# A minibinder against a RidA family protein

The target was a RidA family protein from Eubacteriales. Its site comprised two helices and a neighbouring loop, and the binder was a 93-residue helical minibinder.

Target sequence: MAIRRFESNGRYSKVVEHNGILYISGQVCKDPSGDIKAQTAQTLERIEEALLKYGSDKEHMLSATVYIKDMALFKEMNSVYDAWVVKDNEPARACVEAKLASPSILVEISCIAAVK

Starting binder: SLKPDKDLTPKEKEKKDPRFAVAVLGAFKIVRGYRAEALKKGLSEEKADELADKLRDVVYAITNKPGQLDIGAFYRRLKREIKKKYLKFLKEQ

All structures and outcomes described here were computed, and none was measured at the bench.

The binder's first helix laid F20, A21, L25 and F28 across target K37, A41, E45, V80, A83 and W84, while its R32 paired with target E45 and E48. The second helix brought R56, D57, Y60 and N64 against target Q42, E45, E49 and the loop from K30 to G34. Each mutant was made from the best binder so far, the incumbent, and judged against it.

## The acidic patch

Carrying R32Q, the binder was predicted to bind far worse than the starting design. The arginine had formed salt bridges with target E45 and E48, whereas the shorter, neutral glutamine only grazed those residues and target L52. Losing a positive charge beside these carboxylates was the likely cause.

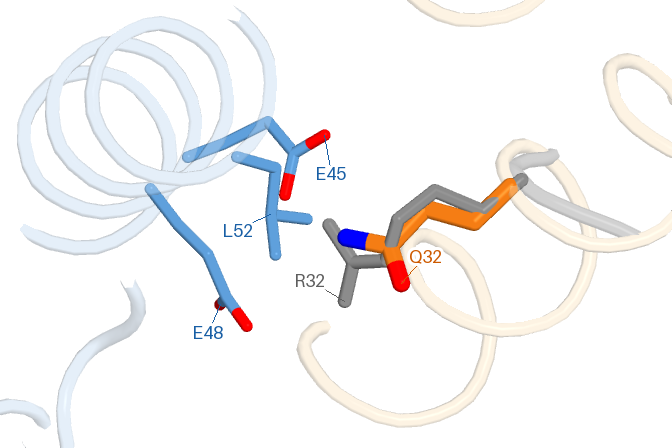
R32Q beside target E45, E48 and L52, with the old side chain in gray, the new one in orange and target residues in blue. The close-ups each come from a single predicted structure, whose polar contacts are dashed; the text counts only contacts that most of the models share.

With R56D, the modelled interaction was far weaker than the incumbent's. Binder R56 had lain against target E45 and E49 and formed salt bridges with both, and the mutant could not be placed reliably on the target. Aspartate presumably turned attraction into repulsion while also giving up the long side chain's packing.

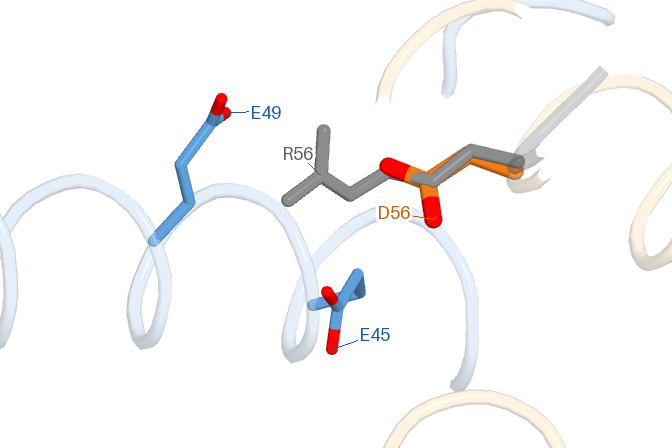
R56D laid onto the incumbent's pose, with target E45 and E49.

## In and around the second helix

Predicted binding strength for the K54Q mutant was higher than for the incumbent. Neither lysine nor glutamine at this second-helix position made lasting contact with the target, so the contacts did not explain the gain. K54Q was carried forward.

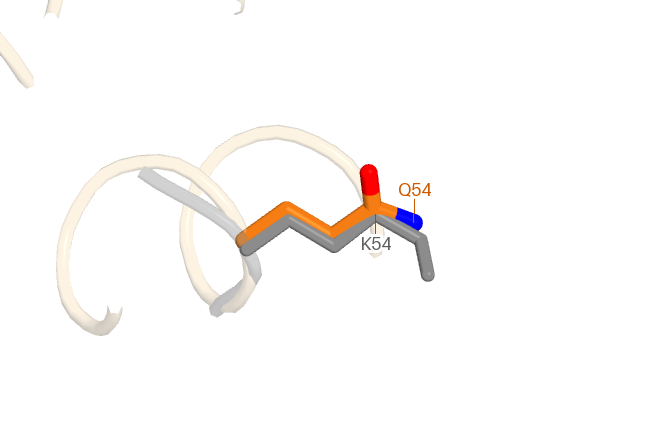
K54Q, with no target residue near enough to be drawn.

T63S reinforced the computed interaction and was also kept. Threonine had only brushed target A38, but serine hydrogen-bonded to target Q42. In the first helix, binder V24 also settled against target A41, and binder F28 against target Q42. Removing the methyl group may have freed the hydroxyl to turn toward a partner.

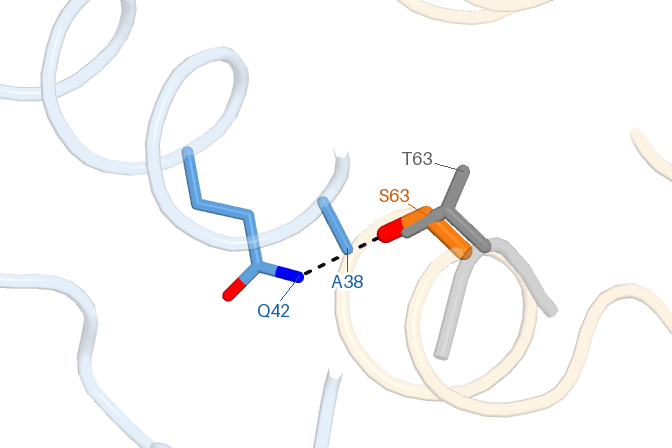
T63S with target A38 and Q42.

## The periphery and the central contacts

Together, L2N, K11E and F74M made the binder less potent in the prediction. These positions, in a loop, the first helix and the third helix respectively, had no persistent target contact before or after. Binder S63 and F28 lost their contacts with target Q42, while F28 gained target A41 and binder N64 gained a hydrogen bond to target D31. This mutant alone could not assign the loss to any one substitution.

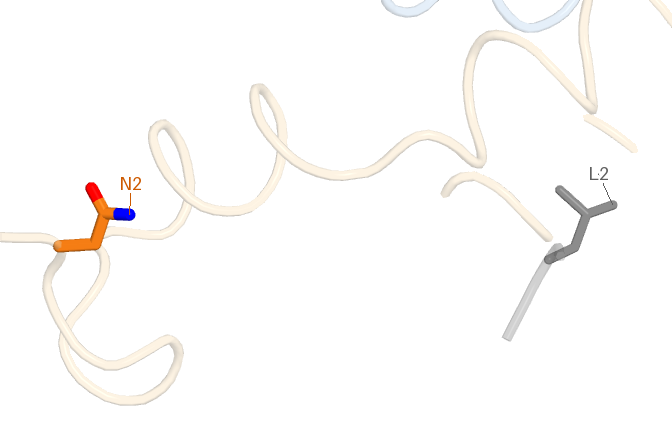
L2N, with the old binder laid onto the new pose and no target residue within drawing range.

Carrying A21I, F28I and Y60I, the binder was predicted to bind far worse than the incumbent. Binder A21 had rested on target V80, F28 on target Q42 and E45, and Y60 on target K30 and Q42, with a backbone hydrogen bond to the latter. No dependable binding mode remained. Branched isoleucine may have crowded the alanine's space or failed to replace the broad aromatic faces, but these effects could not be separated.

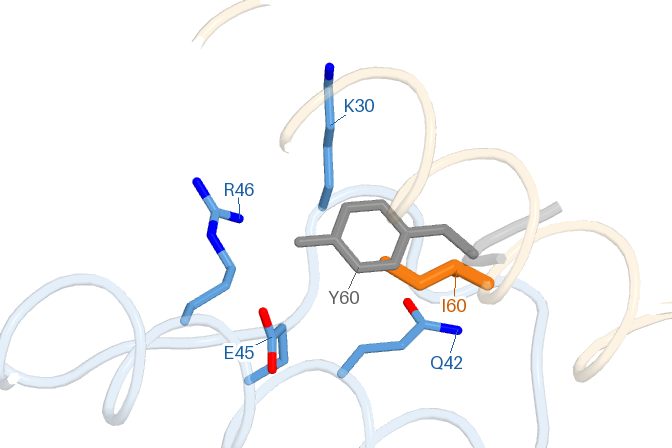
Y60I laid onto the incumbent's pose, with target K30, Q42, E45 and R46.

With D57N, the binder formed a much weaker modelled interaction. The second-helix aspartate had made a salt bridge with target K30, which asparagine scarcely reached. The first helix's contacts shifted too, with binder F20 leaving target K37 and A38. Since asparagine is nearly the same size as aspartate, the charge was probably what mattered.

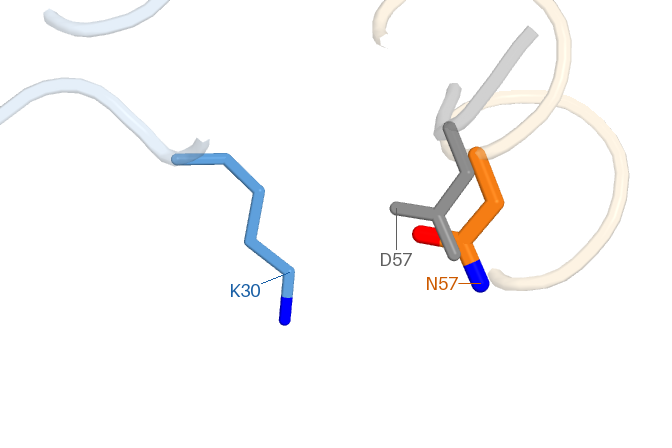
D57N beside target K30.

Computed binding strength for the E81Q mutant was far lower than for the incumbent. This third-helix position did not steadily engage the target in either form. Binder S63 lost its hydrogen bond to target Q42 and binder N64 gained one to target D31, an exchange that hardly accounted for so large a drop.

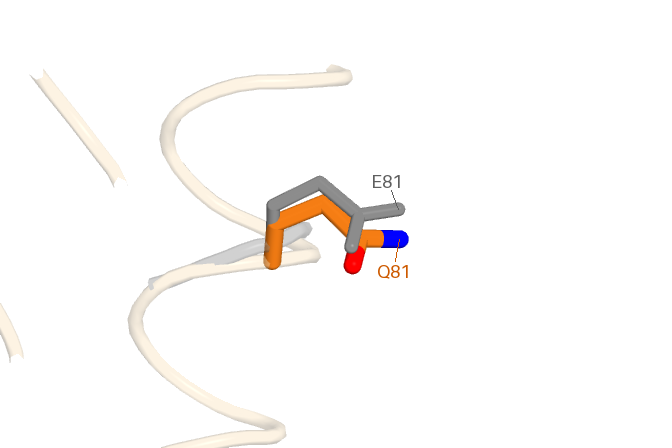
E81Q, with no target residue close enough to show.

The combination of P18A, L69V and L78M strengthened the predicted interaction, and this mutant became the incumbent. Binder P18, in the first helix, had skimmed target S79, but the alanine made no regular contact, nor did loop position 69 or third-helix position 78. Binder K13 gained a salt bridge to target E76, although it also approached like-charged target K37, and binder D5 neared target E76. Binder S63 lost its bond to target Q42, so that bond was apparently dispensable. Alanine might suit the helix better than proline, but none of these substitutions was tested alone.

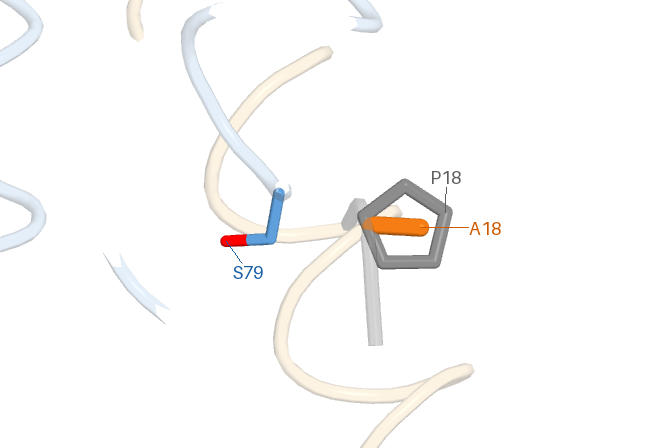
P18A near target S79.

F20L, R56L and D57T together were predicted to leave the binder far less potent. Binder F20 had leaned on target K37, R56 had lain along target E45 and E49 with a salt bridge to E45, and D57 had paired with target K30. The mutant found no convincing placement. Losing both charges fitted the earlier results at binder positions 56 and 57, though losing the ring may have contributed.

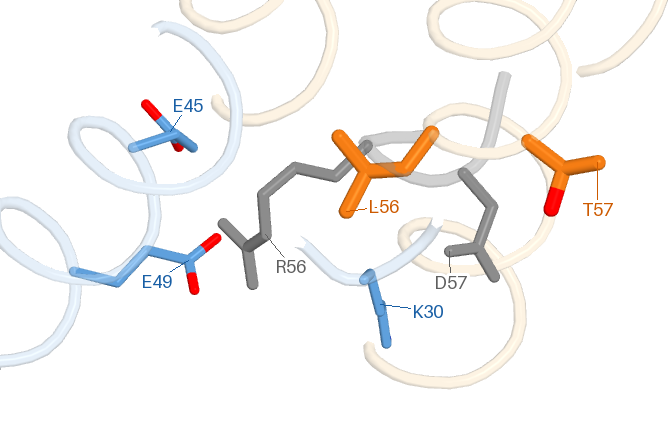
R56L and D57T with target K30, E45 and E49.

## The surface around target A41

Carrying F28Y, the binder was expected to bind worse than the incumbent. Tyrosine kept the phenylalanine's packing against target A41 and E45 and added target Q42. However, binder R56 lost its salt bridge to target E45, binder N64 lost its bond to the target D31 backbone, and binder Y60 traded target K30 for C29 and D31. Accommodating the hydroxyl seemed to disturb the second helix's contacts.

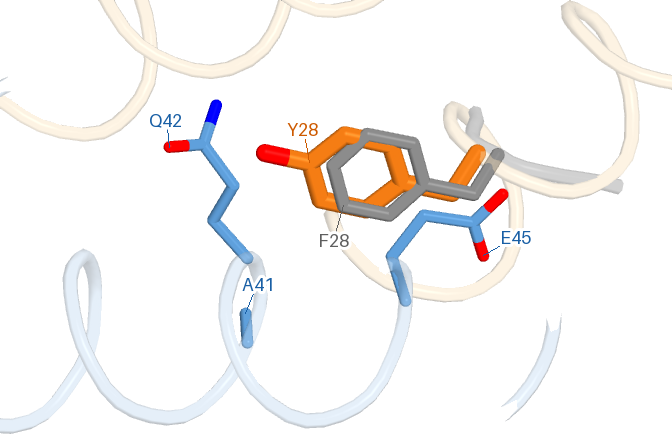
F28Y with target A41, Q42 and E45.

With F28Q, the computed interaction was weaker than the incumbent's. Glutamine still lay against target E45 but no longer covered target A41, which binder V24 also released. A flexible polar side chain was probably a poor substitute for a ring over the alanine's methyl group.

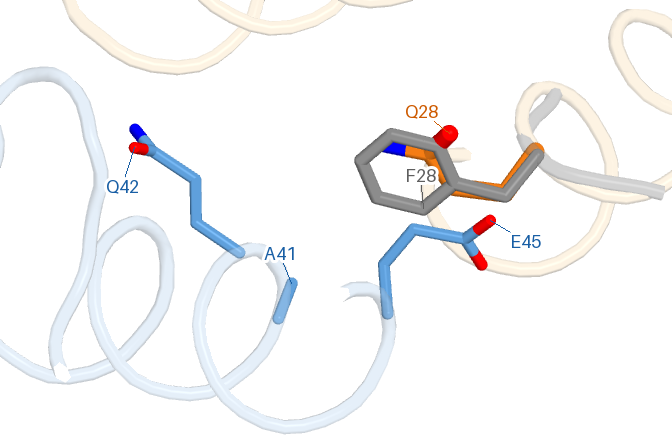
F28Q beside target A41, Q42 and E45.

Predicted binding strength for the F28K mutant fell far below the incumbent's. The ring's packing on target A41 and E45 was gone, and no trustworthy arrangement of the complex emerged. Even with target E45 nearby, the likely cost of partly burying a charge appeared to outweigh any attraction.

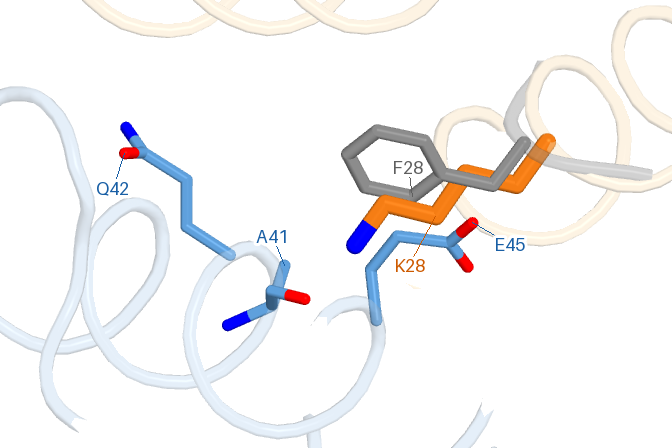
F28K laid onto the incumbent's pose, with target A41, Q42 and E45.

## The rim near target K37, and the third helix

D17N left the modelled interaction essentially undisturbed, and the incumbent stayed. The first-helix aspartate had packed against target K37 and formed a salt bridge with it, but also sat near like-charged target E76. Asparagine kept only the packing, so lost attraction and relieved repulsion may have cancelled. Binder D5 and K13 also lost their charged contacts, and binder S63 regained its bond to target Q42.

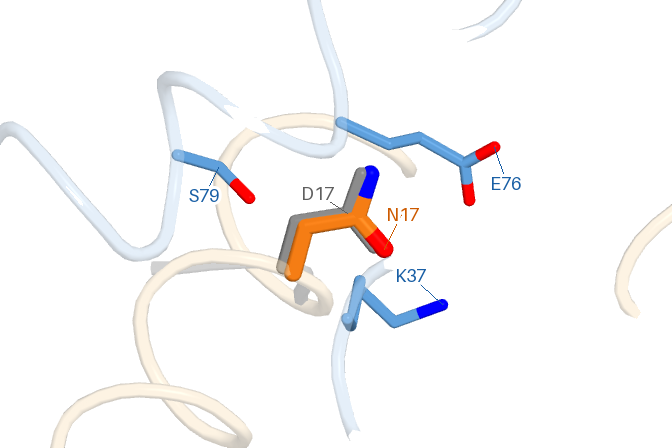
D17N with target K37, E76 and S79.

D17F rendered the binder less potent in the prediction. The ring lay against target K37 and E76 without the salt bridge, and the changes elsewhere matched those of D17N. Since removing the charge had been tolerated, the likelier problem was a bulky hydrophobic group between charged side chains.

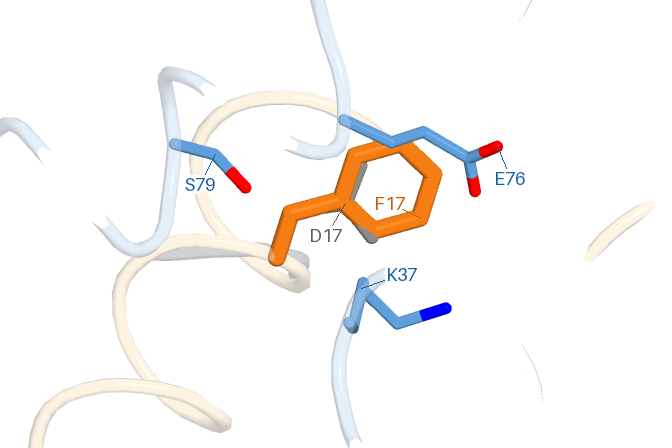
D17F with target K37, E76 and S79.

Carrying F74M alone, the binder was predicted to bind about as well as the incumbent, which was retained. Neither side chain held a contact with the target, and the only change was that binder D5 no longer sat near target E76. This suggested that L2N or K11E lay behind the earlier loss involving F74M, although the background had since changed.

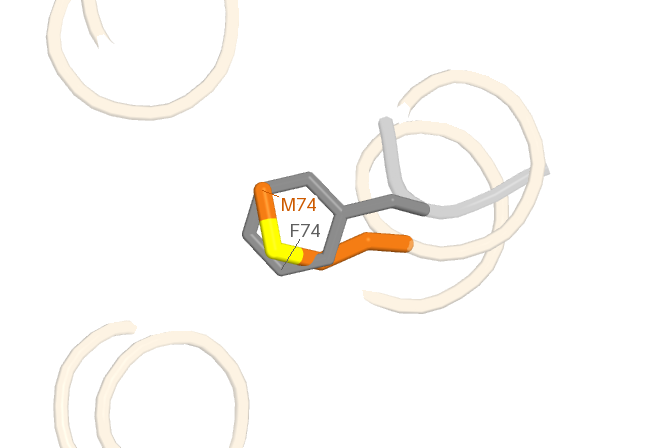
F74M, with no target residue near enough to appear.

## The whole interface

The best design carried P18A, K54Q, T63S, L69V and L78M. It was predicted to bind far better than the start, with a confidently modelled interface.

Final binder: SLKPDKDLTPKEKEKKDARFAVAVLGAFKIVRGYRAEALKKGLSEEKADELADQLRDVVYAISNKPGQVDIGAFYRRMKREIKKKYLKFLKEQ

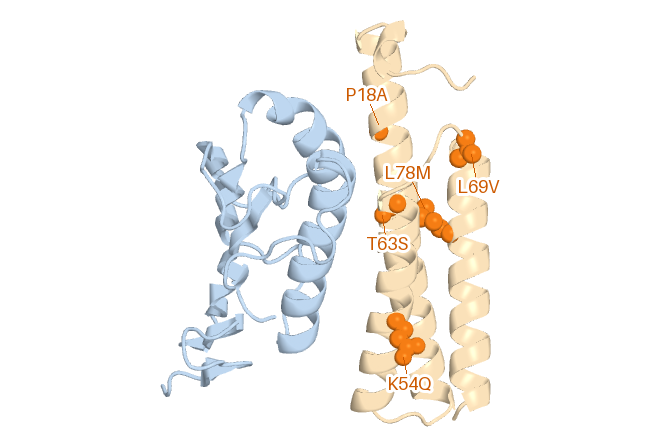
The final complex, with the target in pale blue, the binder in pale orange and side chains that differ from the start as orange spheres.

The predictions favored complementary charges around a nonpolar centre: binder R32 and R56 facing target E45, E48 and E49, binder D57 paired with target K30, and binder F28 over target A41. Binder F20, A21, V24, L25 and Y60 supplied further packing and N64 hydrogen-bonded to the target loop, though none was tested singly. On the binder, serine was preferred to threonine at 63, and position 17 accepted aspartate or asparagine.

They disfavored neutralizing or reversing the binder's charges at 32, 56 and 57, adding polarity at 28, and placing a large hydrophobic ring at 17. Binder positions outside the contact surface counted too, with glutamine favored at 54 and glutamate at 81 for reasons the contacts did not reveal.